Client: The target is a phage tail assembly protein from Gammaproteobacteria, possibly a single domain of it: MMTTEITLDHPIEHNGEMINTLHMRRPKVKDMMRVQQLNAAKTAEQREAKMFINLCEITPEFLEEMDMADYFKLQQAYSGFLPSRSQLQEN

The starting minibinder is: SDDFTEEEIEKAKAAFKRILSEMIKDMKENGADPKLIKGTEYNRDSGAFSREMAKAYLEYLTKEVGKTNKKLAKKFEEYVKEFEAV

This is the structural model for those sequences.
């Protein structure tokens, strides 16, 4: 499955390079299970962040530097991989 | 007093979810981008935000709908003001 591209409105300098685009891979069940198992004591927000770190192959430090509006774009991209309410009801 | 109690925090969280539900309804009725609607449903259902994050998200939605529907964006600005008053 192809990745979803996220263009950052506020690019981040990381390891001497300006990063303006992230690529989120499609989550698999194992990705969700791994995050839930390894981060069970953490908040839902922290588990979500860990999922995005894994799917975008970035670091926690990178994520911490992101503008909040760009973080909302990660949420938007992730939601696109999930089944819609309509799709579930059709089954 | 200006201190936020647990009750005031829960009221703000409930208001945020109610406002997102109204925004979703308005987006559907106005033919907004289905992808944006899906992301908004994800955020309404996924968990709590701090007041700062919630306000920022409502402003983000207002900006996003405003790219294609300025009338709807003006309505969404009223939702942002409603949340600020909570």
């Amino acid at each position: 499955m192809m990745t979803t591209e996220i263009t950052l409105d506020h690019p981040i300098e990381h390891n001497g390079e300006m990063i303006n685009t992230l690529h989120m891979r499609r989550p698999k069940v194992k990705d969700m299970m791994r995050v839930q198992q390894l981060n069970a004591a953490k908040t839902a927000e922290q588990r979500e962040a860990k999922m995005f770190i894994n799917l975008c192959e970035i670091t926690p430090e990178f994520l911490e530097e992101m503008d909040m509006a760009d973080y909302f774009k990660l949420q938007q991209a992730y939601s696109g991989f999930l089944p819609s309410r309509s799709q579930l009801q059709e089954n | 007093s200006d201190d936020f109690t647990e009750e005031e925090i829960e009221k703000a969280k409930a208001a945020f979810k109610r406002i997102l539900s109204e925004m979703i309804k308005d987006m559907k009725e106005n033919g907004a981008d289905p992808k944006l609607i899906k992301g908004t449903e994800y955020n309404r259902d996924s968990g709590a935000f701090s007041r700062e994050m919630a306000k920022a998200y409502l402003e983000y939605l207002t900006k996003e709908v405003g790219k294609t529907n300025k009338k709807l964006a003006k309505k969404f600005e009223e939702y942002v003001k409603e949340f600020e008053a909570v």

Consultant: All structures and binding effects here are computed estimates, with no experimental test behind them.

Client: The first round mutates the binder with S46N. What happens?

Consultant: S46N is computed to be unfavorable. Neither serine nor asparagine at this helix 2 position holds a steady contact with the target, so the contacts leave the drop unexplained. The starting design remains the reference.

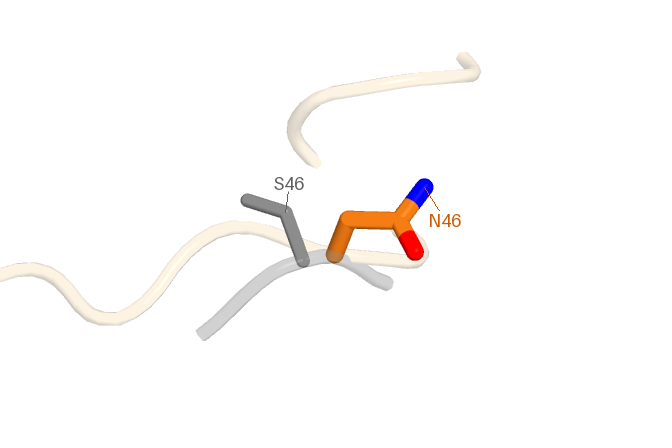
S46N, with no target residue close enough to draw; close-ups show old side chains in gray, new ones in orange and target residues in blue. The close-ups each come from a single predicted structure, whose polar contacts are dashed; only those that persist from model to model count as bonds in the text.

Client: What about Y42F/Y57F/Y60F?

Consultant: Expect a much weaker binder, with no reliable bound pose. In the reference, Y42 on helix 2 hydrogen-bonds to target E48 and rests against E48, Q75, Y78, S79 and L82, while Y57 and Y60 on helix 3 lean on target F72. Phenylalanine lacks the hydroxyl, so losing the E48 bond is a plausible cause, though three simultaneous mutations cannot establish that.

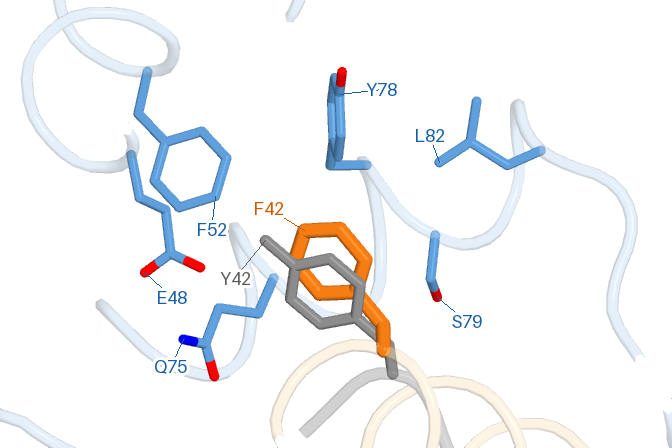
Y42F beside target E48, F52, Q75, Y78, S79 and L82.

Client: And K35D?

Consultant: It is computed to be strongly unfavorable, again leaving no trustworthy pose. K35 on helix 2 makes a backbone hydrogen bond to target Q76. Aspartate has the same backbone, so its shorter, negative side chain may be the trouble, perhaps by disturbing the local helix.

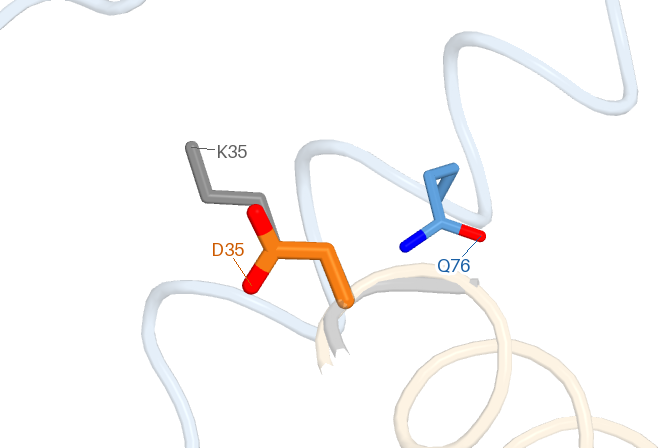
K35D near target Q76.

Client: How does L36N/A48S/Y57Q fare?

Consultant: This is expected to be a far weaker binder, and its placement is uncertain. Originally, L36 on helix 2 grazes target Q76, A48 in the loop grazes target E45, and Y57 lies against target F72. All three replacements are more polar, which could cost hydrophobic packing within the binder or at the interface.

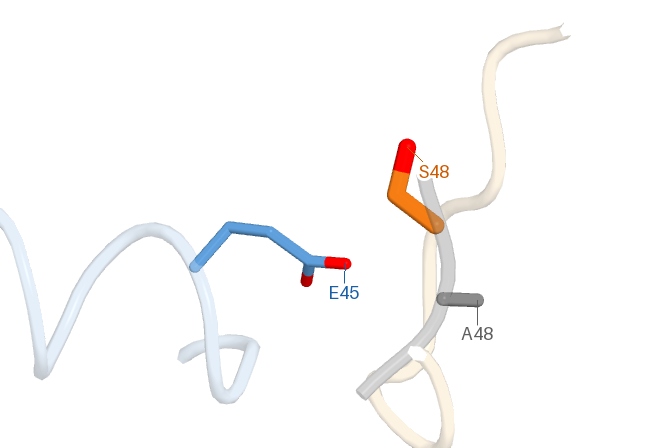
A48S near target E45, with the variant laid onto the earlier design's pose.

Client: What does Y57F do alone?

Consultant: It is computed to be favorable and becomes the reference. The ring still meets target F72, although the K35 backbone bond to target Q76 disappears in this model. A purely nonpolar ring may suit that aromatic neighbor better. This also suggests that the earlier triple phenylalanine variant suffered from Y42F, Y60F or the combination.

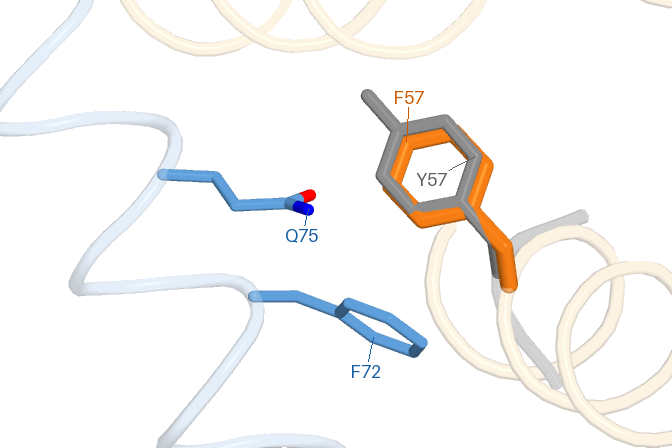
Y57F beside target F72 and Q75.

Client: Next is F49S.

Consultant: The result is expected to be a much weaker binder. F49, in the loop between helices 2 and 3, only brushes target E45, while serine settles against it. That added contact does not explain the loss; perhaps the large ring helps support the loop in this design. The reference keeps F49.

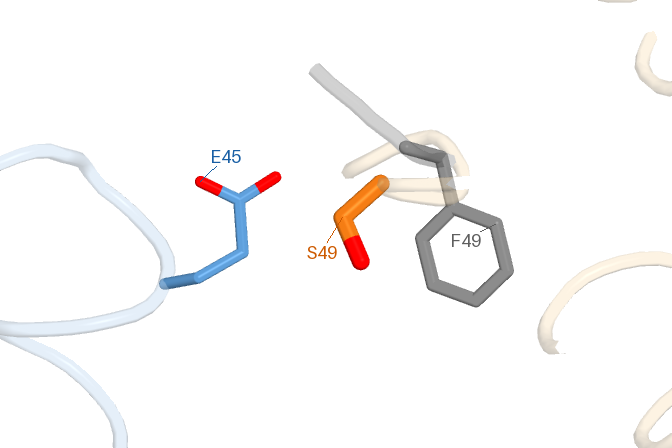
F49S near target E45.

Client: What comes of G39L/S46K?

Consultant: The pair is computed to be favorable, and both mutations enter the reference. On helix 2, G39 hardly reaches target Q76 and S79, whereas leucine packs against Q75 and Q76. K46 forms a salt bridge with target E48, where serine had no lasting contact. Filling a gap and pairing opposite charges could both help, but their shares cannot be separated.

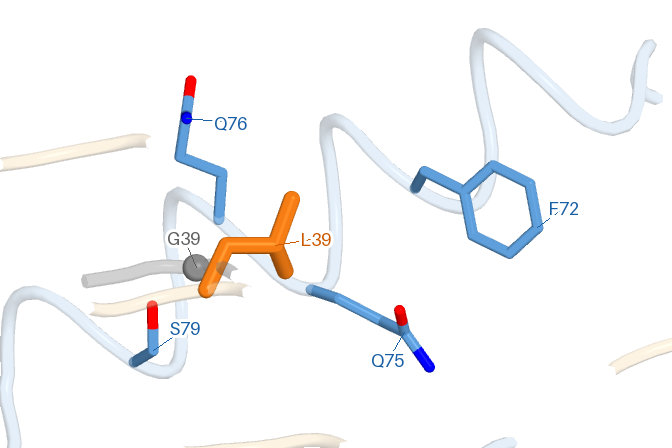
G39L among target F72, Q75, Q76 and S79.

Client: Now E41R/F49S/E78K?

Consultant: This is expected to be a stronger binder, and all three carry forward. E41 on helix 2 had no stable partner, but arginine lies against target E90 and forms a salt bridge with it. S49 now touches target T43 and makes two kinds of hydrogen bond to E45, one involving backbone. Position 78 on helix 4 makes no steady target contact either way.

Meanwhile, K46 moves its salt bridge from target E48 to E45 and packs against A44 and E48, while K35 and K38 lose packing against target Q76 and S84, respectively. F49S alone was strongly unfavorable earlier, so its effect appears to depend on its surroundings, possibly including K46. No single mutation can claim the gain.

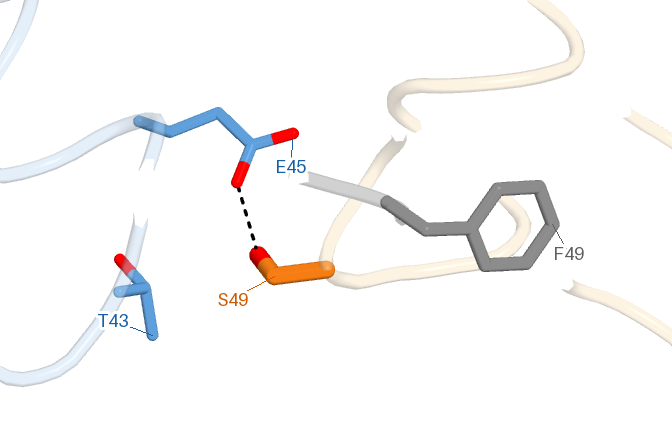
F49S beside target T43 and E45.

Client: What about R41Y?

Consultant: It is computed to be unfavorable. Tyrosine only skims target Q89 and E90, giving up arginine's salt bridge and packing. The binder's R44 no longer sits near the like-charged target R85, yet the design still falls behind. This single mutation supports a role for positive charge facing E90.

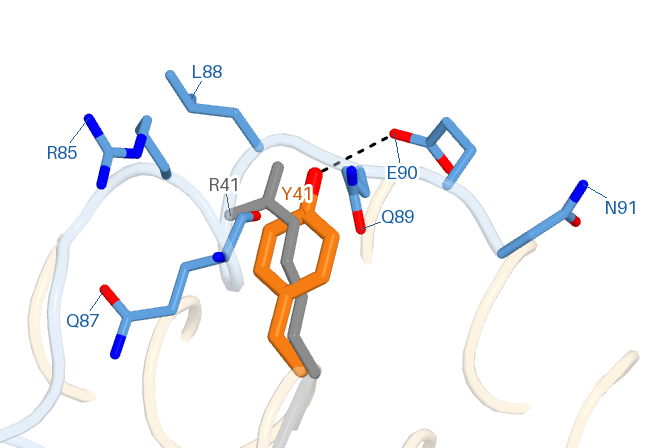
R41Y near target R85 and the stretch from Q87 to N91.

Client: And F57W?

Consultant: Tryptophan is expected to give a weaker binder. It keeps the contact with target F72 and adds a hydrogen bond to Q75, so the contacts alone do not account for the result. Since phenylalanine also outperforms tyrosine, this site may prefer a compact aromatic ring without a polar group.

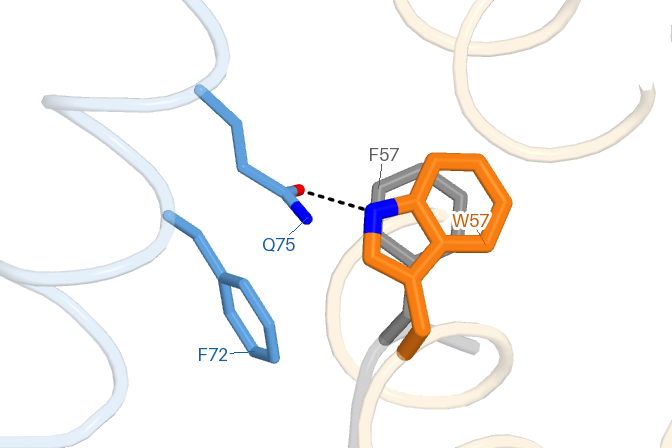
F57W beside target F72 and Q75.

Client: How does R41E/S49F/F57L compare?

Consultant: The combination is computed to be highly unfavorable. E41 loses the attraction to target E90, F49 loses serine's contacts with target T43 and E45, and L57 still reaches target F72. K46 also swaps its salt bridge back from target E45 to E48. Dismantling two polar contact sites probably contributes, and leucine's own effect is unknown.

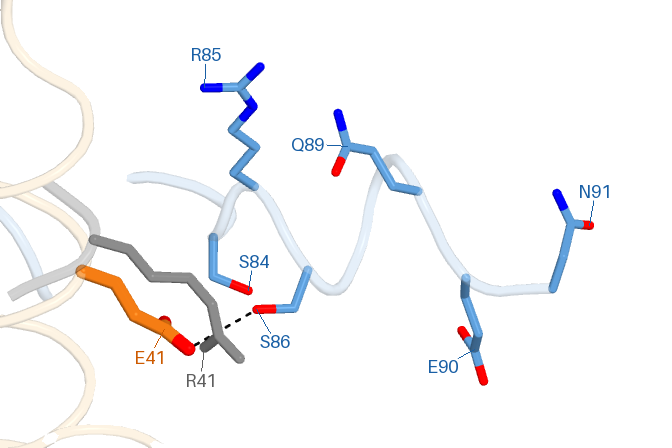
R41E near target S84, R85, S86, Q89, E90 and N91.

Client: What happens with T5D/L39Y/S49F?

Consultant: Expect a considerably weaker binder. Position 5, in a loop near the N-terminus, has no steady target contact before or after. Y39 retains leucine's packing and adds hydrogen bonds to target Q75 and the F72 backbone, but F49 again loses hold of target T43 and E45.

K46 regains its bridge to target E48, and A48 settles against target A44 and E45. However, K35 and K38 lose hydrogen bonds to target Q76 and S79, and Y42 stops packing against E48. The bulkier tyrosine, the altered loop or both may be shifting the binder.

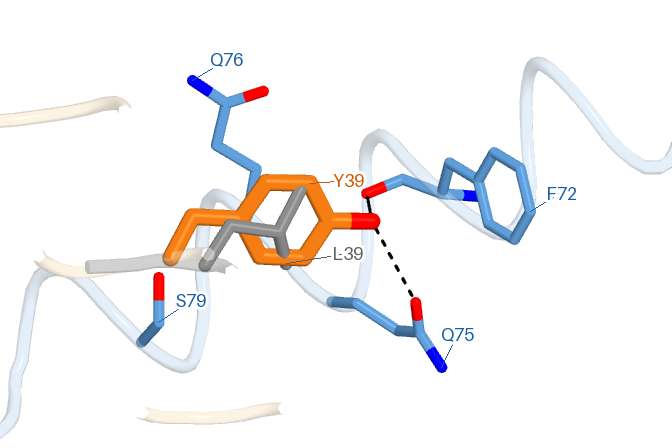
L39Y among target F72, Q75, Q76 and S79.

Client: Next comes K35F/R44Y.

Consultant: That is computed to be unfavorable. F35 only grazes target Q76, without the backbone hydrogen bond the reference has there. On helix 2, Y44 removes arginine's close approach to the positive target R85 but finds no steady partner. Any relief from repulsion seems too small to offset what the pair costs.

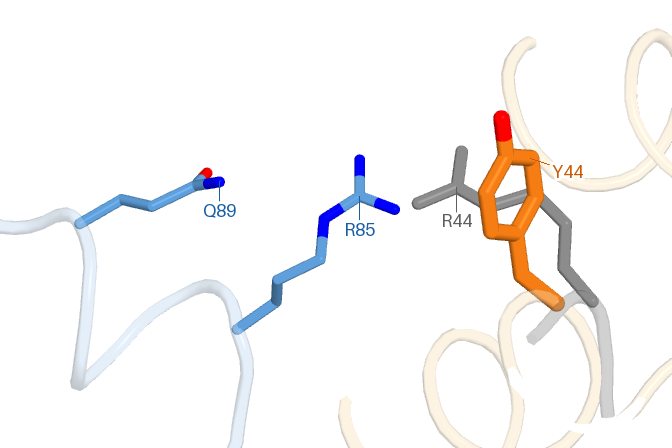
R44Y near target R85 and Q89.

Client: And L39N/R41N/Y60F?

Consultant: A weaker binder is expected. N39 still lies against target Q75 and Q76, and F60 keeps tyrosine's contacts with target A69 and F72, but N41 loses target E90. Some packing appears elsewhere, including binder M53 against F72, while the K35 backbone bond goes. The missing salt bridge is a likely contributor, consistent with R41Y.

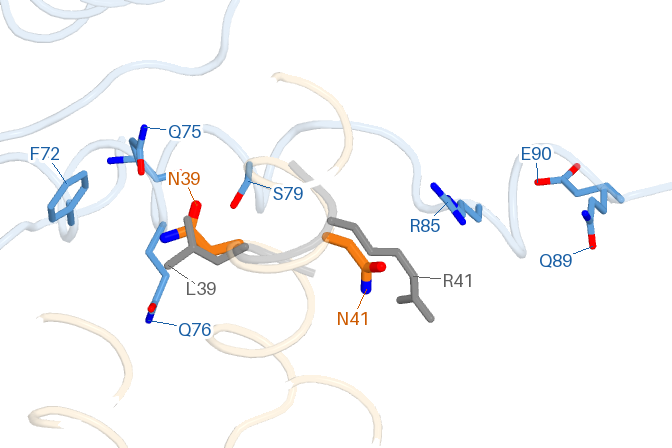
L39N/R41N with target F72, Q75, Q76, S79, R85, Q89 and E90.

Client: What does K35Y/R41H/K46L give?

Consultant: It is computed to be very unfavorable. Y35 preserves the backbone bond to target Q76, but H41 merely brushes target Q87 and Q89. L46 packs against target A44 and E45 without a charge to offer, and S49 loses touch with target T43. The salt bridges to E90 and E45 both vanish, which plausibly explains much of the decline.

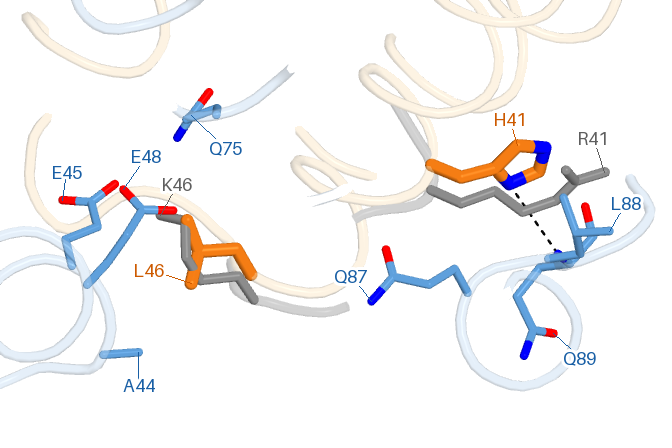
K46L/R41H with target A44, E45, E48, Q75, Q87, L88 and Q89.

Client: How about A48V/Y60R?

Consultant: This variant is expected to be a weaker binder. V48, like alanine, hardly touches target E45, while R60 keeps target F72 but loses A69. K46 gives up target A44 and its E45 salt bridge, K38 loses its bond to the target S79 backbone, and R41 approaches the like-charged target R85. Either mutation could underlie these shifts, so the reference stands.

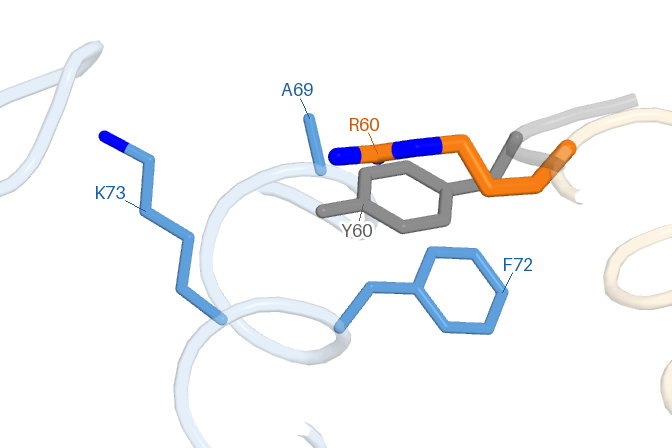
Y60R beside target A69, F72 and K73.

Client: Which design is best overall?

Consultant: It is the reference from round eight, carrying G39L/E41R/S46K/F49S/Y57F/E78K. It is expected to be a much stronger binder than the start, and its interface is modeled with confidence.

Its sequence is: SDDFTEEEIEKAKAAFKRILSEMIKDMKENGADPKLIKLTRYNRDKGASSREMAKAFLEYLTKEVGKTNKKLAKKFEKYVKEFEAV

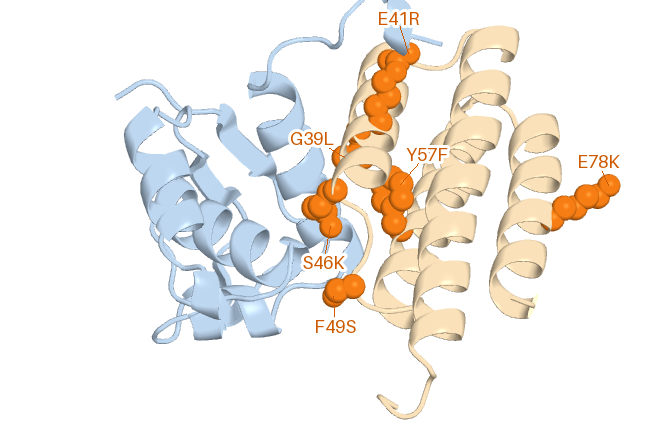
The whole final complex, with the target in pale blue, the binder in pale orange and side chains that differ from the start as orange spheres.

Client: What does this target want from a binder?

Consultant: The predictions favor nonpolar packing combined with well-placed charges. On binder helix 3, A56, F57 and Y60 cover target F72, with phenylalanine preferred over tyrosine or tryptophan at 57. On helix 2, Y42 contacts five target residues and hydrogen-bonds to E48, while a medium-sized hydrophobe, L39, fits against target Q75 and Q76. Binder K35, K38 and N43 add hydrogen bonds along the target's Q75 to L82 stretch.

Around that core, the models favor long, positive side chains at binder positions 41 and 46, facing target E90 and E45. A small hydrogen-bonding serine at 49 suits target T43 and E45, but is favorable only alongside the other retained mutations. Binder D45 pairs with target R85, and K28 hydrogen-bonds to target N91, though neither position is varied here.

The predictions argue against aspartate at 35, asparagine at 46 and giving up arginine at 41. Less directly, they discourage removing the Y42 hydroxyl or restoring F49 once the loop engages E45. They also caution against enlarging a side chain just to add a hydrogen bond, since the variants with W57 and Y39 gain such bonds and are still expected to bind more weakly.